Editing a minibinder against a bacterial CMP/dCMP-type deaminase domain-containing protein

Target sequence: MPEIKQQFMIRALELGEHARTKTGDNPWVGCVIVKGGKVLGEGYTHPPGKLHAEADAIRNAEAQGYSLTGATLYCTVEPCSFRGRTPSCAKTIVEKQISHVVISIRDPHPQVNGEGIRLLREGGITVTEGVEEQSVRRSLQDWLSGWE

Starting binder, 80 residues: DPDSFDFADLFSRLSESVADLLKSLSYAMARNKRTLEELLAKAERTVDEIRDAITEEQLELTRRMIAFELRRVRRRRAAQ

Structure prediction before any mutation:
Amino acid sequence: MPEIKQQFMIRALELGEHARTKTGDNPWVGCVIVKGGKVLGEGYTHPPGKLHAEADAIRNAEAQGYSLTGATLYCTVEPCSFRGRTPSCAKTIVEKQISHVVISIRDPHPQVNGEGIRLLREGGITVTEGVEEQSVRRSLQDWLSGWE
Amino acid sequence: DPDSFDFADLFSRLSESVADLLKSLSYAMARNKRTLEELLAKAERTVDEIRDAITEEQLELTRRMIAFELRRVRRRRAAQ
Repeated sequence: MPEIKQQFMIRALELGEHARTKTGDNPWVGCVIVKGGKVLGEGYTHPPGKLHAEADAIRNAEAQGYSLTGATLYCTVEPCSFRGRTPSCAKTIVEKQISHVVISIRDPHPQVNGEGIRLLREGGITVTEGVEEQSVRRSLQDWLSGWE
Repeated sequence: DPDSFDFADLFSRLSESVADLLKSLSYAMARNKRTLEELLAKAERTVDEIRDAITEEQLELTRRMIAFELRRVRRRRAAQ
């Protein structure tokens, strides 16, 4: 199991901040895919109706010709789980044979919270939670306050 | 539960971009940042934006989702 590096979550946080003003009611999420200490792809949340951070990072890594087998995916917020039998971010991550997902915070949405993590684990992916949690919550503070 | 809504069924029938617009609406509904009037307006705009990209069956399911979400909003705010 690859060593978890806080620097990759910090980079994911910075990528998500790039999207802060453009996500509408969605959280501004960043994602970094790493293998062998190398960043394979980066992504962030695009405007509503466009790519999520995870899909963006996967697309960018594959556009460069990288295989994602055995990679570690860092994401500031729990991957989306809205679909059961059609590709969700969680299911796509499983299909790409990513082996480890590192999450900072869970998504507070009642239809997501914990379900993304469950789908990843059922797909054989190791999931680590809580990395850089305080920093990510600070970045998302305005968005998180709407869940009170 | 007769008031439940099958989100997975609806979302499985939609393009990625349409599904993401409905997810954004669901986030707005679940958060406490907008008035009921603002949520209704956002729901109307969302339906208008996706109408030409979905079937009549998908539109009906979307309307049921919106009604379900709004009922939950009203119930939550009445309890506060």

Binding effects were judged in silico, so all structures and outcomes here were computed rather than measured.

The site consisted mostly of target loops, around D25, P48 to H52, F82 to T86 and D107 to Q111, together with a helix bearing W143 and W147. Binder helix 2 lay across it from D20 to A30, and the following loop, R31 to R34, met target D25 and the tryptophan-bearing helix. Binder helix 1 rested against target F82 and Q111, while K42 of helix 3 paired with target D25. This design was the first template, meaning the best design so far, on which each round's edits were made.

1. Helix 1 received two edits, F to L at position 11 and S to E at position 12. F11 had packed against target F82, and S12 had grazed target R83 and T86. Computationally, the binder carrying both bound far less favorably than the template. No reliable pose emerged, so contacts could not explain the loss or assign it to either edit.

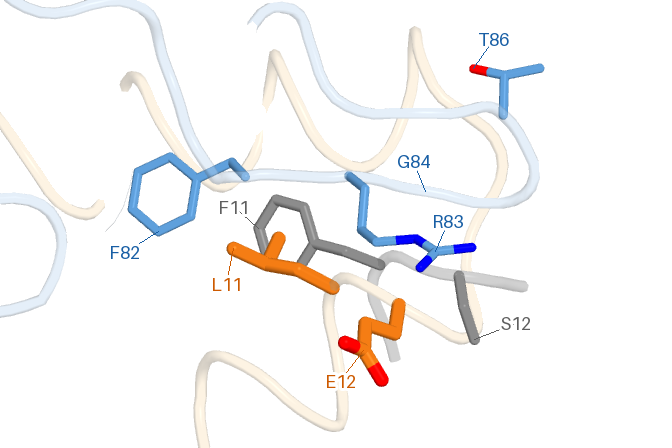
F to L at position 11 and S to E at position 12 near target F82, R83, G84 and T86, with old side chains gray, new ones orange and target residues blue. These views use one predicted model apiece and draw its polar contacts as dashes; the text counts only contacts that most of the models share.

2. The edit was N to A at position 32, a loop residue whose backbone had hydrogen-bonded to that of target G146. Bearing this substitution, the binder was predicted to bind much less strongly. It could not be placed with confidence. Since the original bond used only backbone atoms, alanine may have acted by changing the loop's preferred shape.

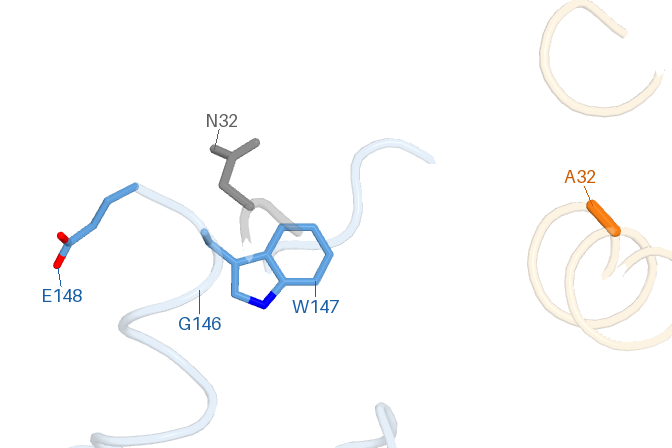
N to A at position 32, laid onto the earlier design's pose, beside target G146, W147 and E148.

3. In helix 3, the edit was A to S at position 53, which had no lasting contact with the target. The variant engaged the target more strongly in the prediction and became the template. S53 also stayed off the interface. Elsewhere, binder S17 gained a hydrogen bond to the target G49 backbone and binder F7 left target Q111, but no direct contact explained the gain.

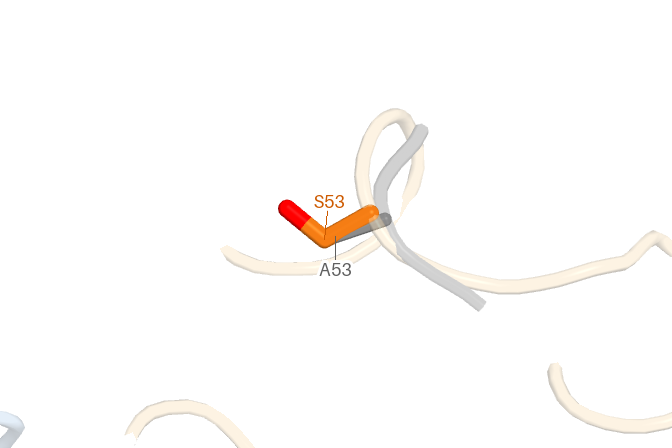
A to S at position 53, with no target residue close enough to draw.

4. This round combined A to Q at position 8, in helix 1, with K to Y at position 33, in the loop after helix 2. A8 had brushed target R83 and G84, and K33 had rested on target G146. The pair was expected to weaken the complex and was dropped. Q8 packed against target R83 and Y33 hydrogen-bonded to target D25. Removing a positive charge near that aspartate may have hurt, though neither edit was tested alone.

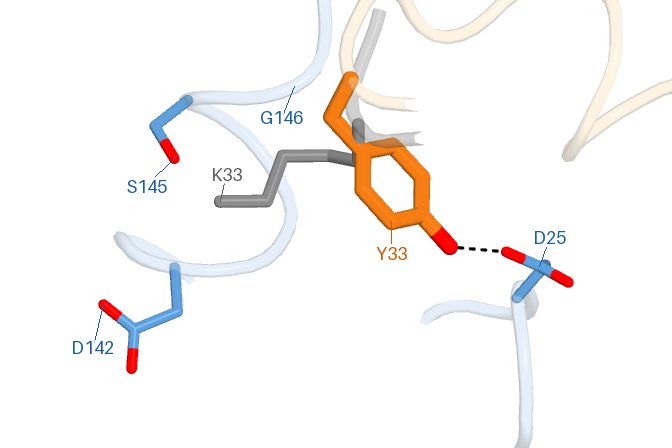
K to Y at position 33, with target D25, D142, S145 and G146.

5. The edit was L to F at position 14, in the loop before helix 2, where leucine had made no steady contact. Set against the template, the variant was a weaker predicted binder. F14 formed a backbone hydrogen bond with target R85, while binder S17 lost its bond to target G49 and binder D20 its packing on target H52. The ring found no partner and may merely have shifted the loop.

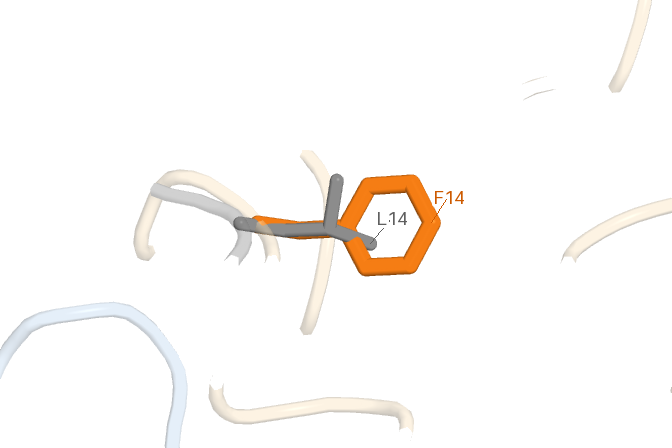
L to F at position 14, with no target residue near enough to show.

6. The edit was R to W at position 31, just after helix 2. The arginine had formed a salt bridge with target D25, hydrogen-bonded to the target W143 backbone and lain against target W143, G146 and W147. Computationally, the variant bound far less favorably than the template. W31 touched target D25 and W143 but made neither polar link. Aromatic bulk apparently could not replace a long side chain with a charged tip.

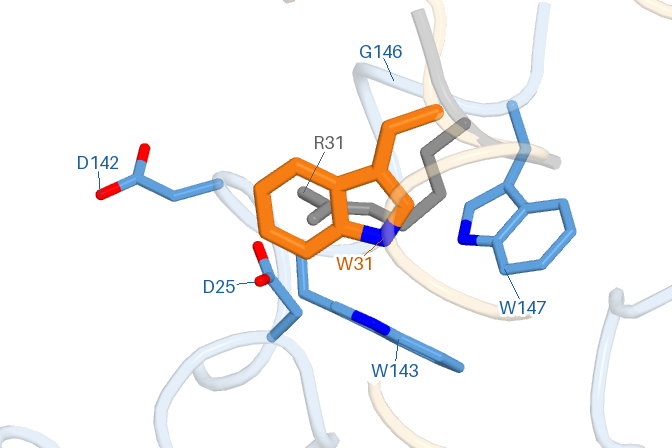
R to W at position 31 among target D25, D142, W143, G146 and W147.

7. F to L at position 11 was tried alone, replacing the helix 1 ring that lay on target F82. Bearing this substitution, the binder had about the same predicted strength, and the template stayed. L11 packed against target R83 while binder F7 moved onto target F82, perhaps compensating. This pointed to E12, or the combination, as the problem in round 1, although the template had since changed.

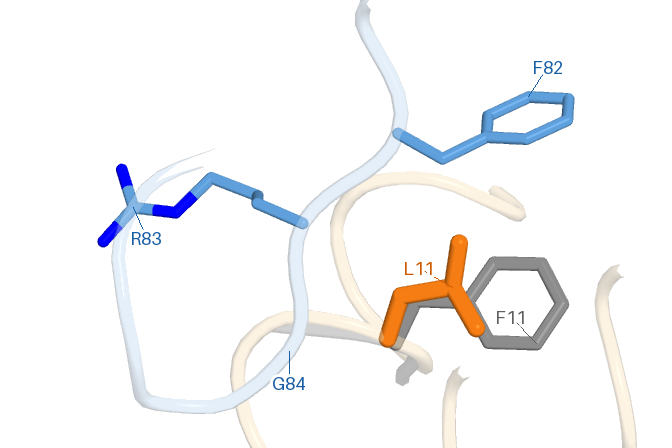
F to L at position 11 beside target F82, R83 and G84.

8. The edits were L to K at position 21 and N to R at position 32. L21, in helix 2, had covered target P48 and G49, and N32 had made the backbone bond to target G146. The modelled variant engaged the target less strongly than the template did. R32 kept that bond and reached target E148, whereas K21 held no steady contact. Lost hydrophobic packing at position 21 was a plausible cause, but was not isolated.

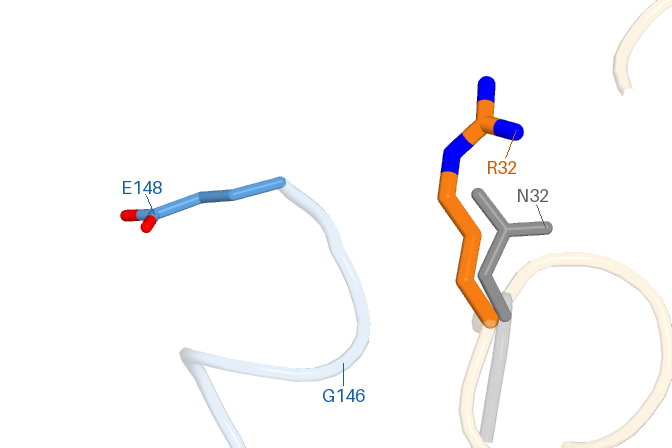
N to R at position 32, with target G146 and E148.

9. In helix 2, the edit was Y to L at position 27. The tyrosine had nestled among target D25, N26, P27, H109, W143 and W147 and hydrogen-bonded to target D107. The edit was expected to weaken the complex greatly. L27 reached only target N26, W143 and W147. Shorter and lacking a hydroxyl, leucine probably left the pocket underfilled and the aspartate without its partner.

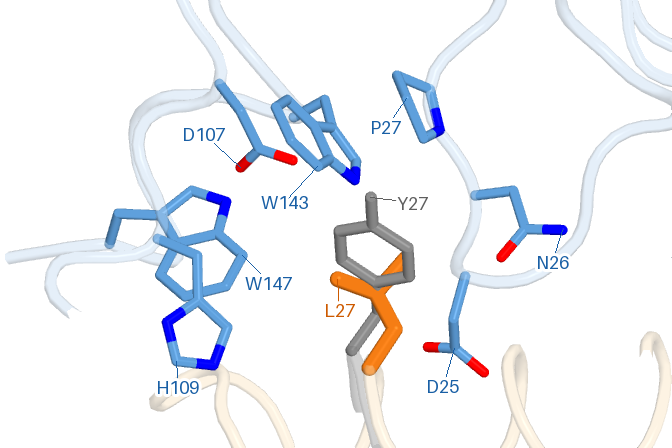
Y to L at position 27 among target D25, N26, P27, D107, H109, W143 and W147.

10. The edit was F to K at position 11, again replacing the ring against target F82. Set against the template, the variant was a roughly equivalent predicted binder and was not kept. K11 only skimmed target F82 to R85 and Q111. With both leucine and lysine tolerated, this ring seemed to contribute little.

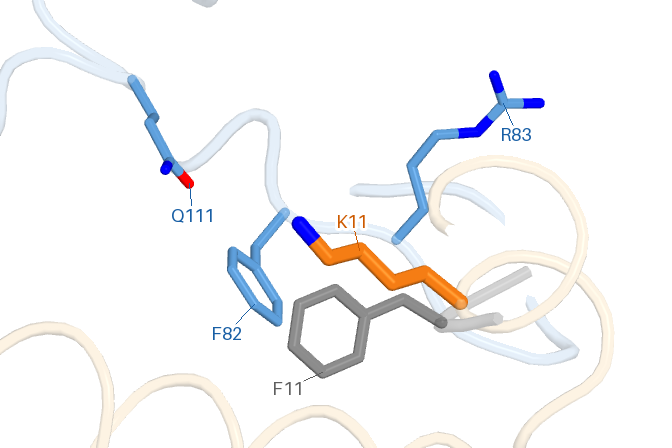
F to K at position 11 near target F82, R83 and Q111.

11. Early in helix 2, the edit was E to G at position 16, where glutamate had lightly touched target S88. Computationally, the variant bound unfavorably compared with the template. G16 grazed target T86, and binder S17, D20 and K33 each lost an interaction. Glycine's flexibility may have loosened the start of the helix.

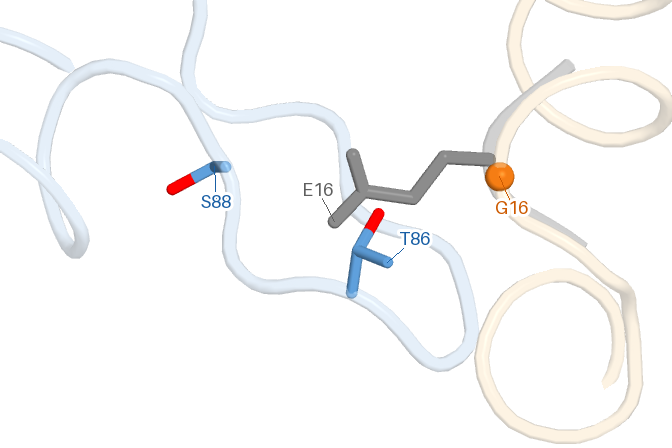
E to G at position 16, with target T86 and S88.

12. This round paired F to V at position 7 with L to V at position 21. F7, in helix 1, had no stable contact in the template, and L21 had packed against target P48 and G49. Bearing both, the binder was predicted to bind less strongly. V7 just reached target Q111, and V21 only brushed target G49. Valine may have been too short at position 21, though the two effects were not separated.

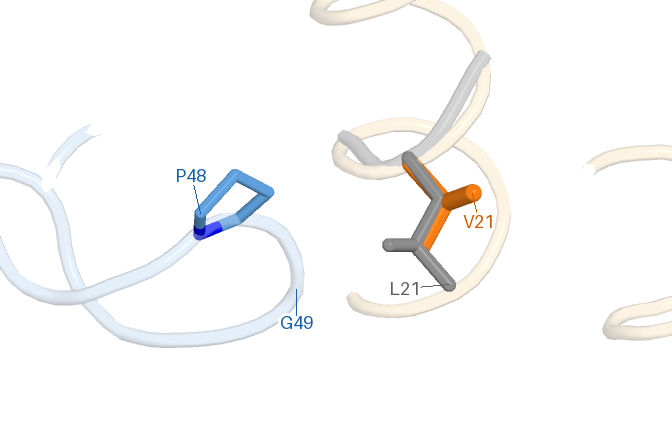
L to V at position 21 beside target P48 and G49.

13. The edit was D to Q at position 20, in helix 2. The aspartate had packed against target G49 and H52, hydrogen-bonding to H52 and the G49 backbone. The modelled variant engaged the target less strongly than the template did. Q20 kept the packing and the histidine bond, but both it and binder S17 lost their bonds to target G49. The short carboxylate probably fitted this loop better than a longer amide.

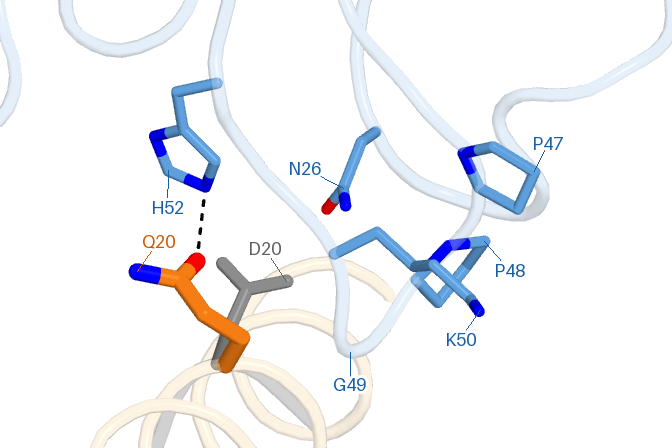
D to Q at position 20, with target N26, P47 to K50 and H52.

14. Midway along helix 2, the edit was S to N at position 24, where serine had touched target P48. It was expected to strengthen the complex and joined S53 in the template. N24 kept that contact, packed against target D25 and N26, and hydrogen-bonded to target N26 and the target T23 backbone. The amide apparently reached polar partners that serine could not.

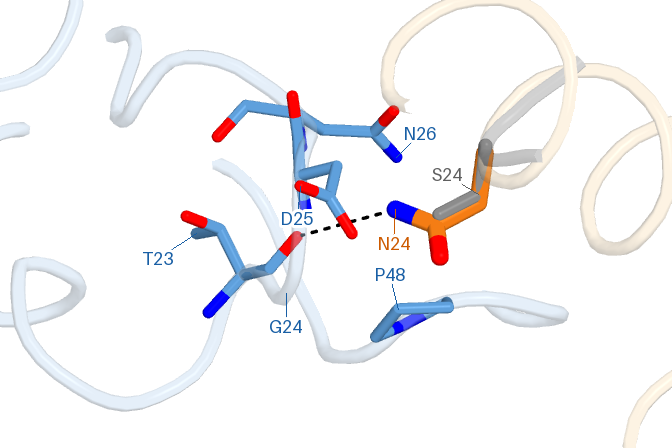
S to N at position 24 among target T23, G24, D25, N26 and P48.

15. The edit was E to N at position 16, where glutamate now skimmed target R85 and P87. Set against the template, the variant was an about equal predicted binder and was not adopted. N16 hydrogen-bonded to the side chain and backbone of target T86. Those bonds may only have repaid the cost of displacing water.

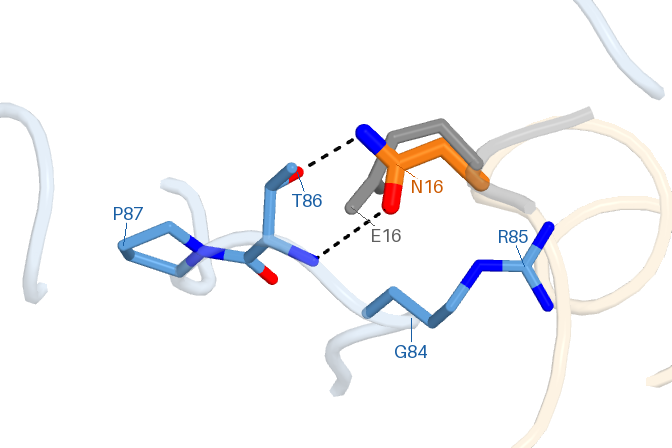
E to N at position 16 beside target G84, R85, T86 and P87.

16. The edits were L to K at position 21 and R to Y at position 34. L21 had lain on target P48 and G49, and loop residue R34 had formed a salt bridge with target D25. Computationally, the binder carrying both bound less favorably than the template. K21 retained only target G49, Y34 packed against and hydrogen-bonded to target D25, and binder N24 rearranged its hydrogen bonds. Either the reduced packing or the missing charge pair could have been responsible.

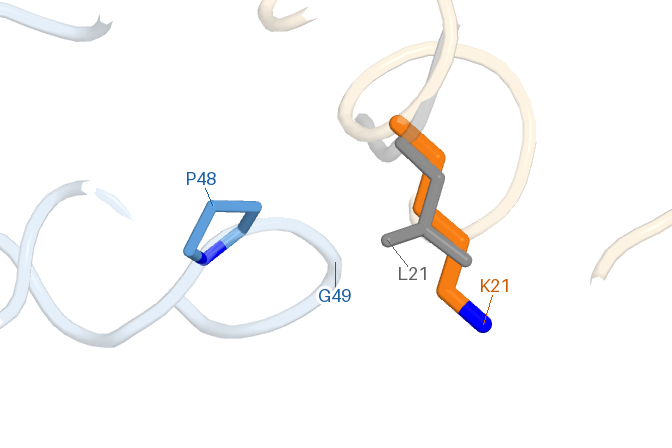
L to K at position 21, with target P48 and G49.

17. In helix 2, the edit was S to Q at position 17, which had hydrogen-bonded to the target G49 backbone. Bearing this substitution, the binder bound with essentially unchanged computed strength, so the template stood. Q17 packed against the same glycine instead, suggesting that the serine's bond was replaceable.

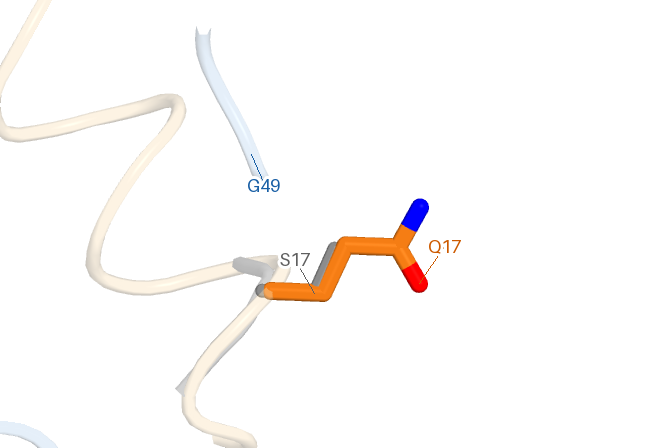
S to Q at position 17 next to target G49.

18. The edit was N to K at position 24. The asparagine had bonded to target T23 and N26 and packed against target D25 and P48. The modelled variant engaged the target far less strongly than the template did. K24 scarcely reached target N26, binder D20 lost its bond to target H52, and binder L21 left target P48. A long, charged side chain probably did not fit here and disturbed its neighbors.

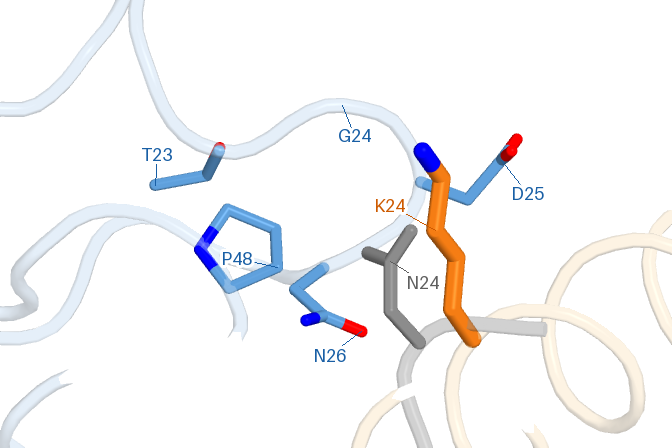
N to K at position 24 among target T23, G24, D25, N26 and P48.

19. This round combined L to F at position 14 with K to M at position 23. L14 had no lasting contact, and K23, in helix 2, had lain against target H52, C80 and F82. The pair was expected to strengthen the complex and was kept. F14 made a backbone bond with target R85, M23 packed against target F82 and H109, and binder F7 settled on target F82 and Q111. Uncharged methionine plausibly suited these rings better than lysine. F14 alone had been unfavorable on an earlier template, which hinted at M23 or the combination, but M23 was never tested alone.

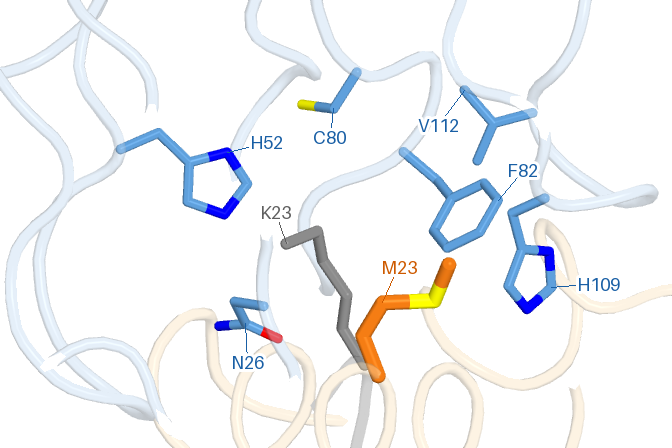
K to M at position 23, with target N26, H52, C80, F82, H109 and V112.

The round 19 design was the best overall, with predicted binding far better than the start. It carried L to F at position 14, K to M at position 23, S to N at position 24 and A to S at position 53.

Final sequence: DPDSFDFADLFSRFSESVADLLMNLSYAMARNKRTLEELLAKAERTVDEIRDSITEEQLELTRRMIAFELRRVRRRRAAQ

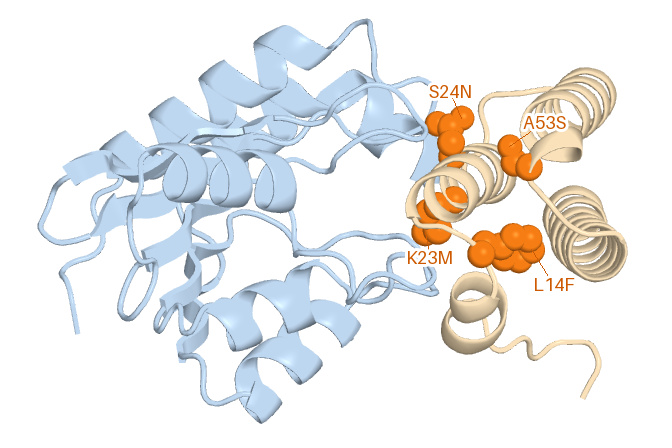
The whole final complex, with the target pale blue, the binder pale orange and side chains that differ from the start as orange spheres.

The predictions favored an interface carried by binder helix 2 and the loop after it. The clearest preferences were tyrosine at position 27, filling the pocket by target D107, W143 and W147, arginine at 31, pairing with target D25, and asparagine at 24, bonding to target T23 and N26. They also favored a short aspartate at 20, facing target G49 and H52. Paired edits gave less certain support for leucine at 21 against target P48, methionine at 23 against target F82, and positive charges at 33 and 34. Serine at 53 helped for no evident reason, while positions 11 and 17 tolerated the single edits tried.

The predictions disfavored a smaller aliphatic residue at 27, tryptophan at 31, lysine at 24, glutamine at 20, alanine at 32 and glycine at 16. New hydrogen bonds to target R85 and T86 appeared in better and worse variants alike, so they were a poor guide to predicted binding compared with the fit of the central side chains.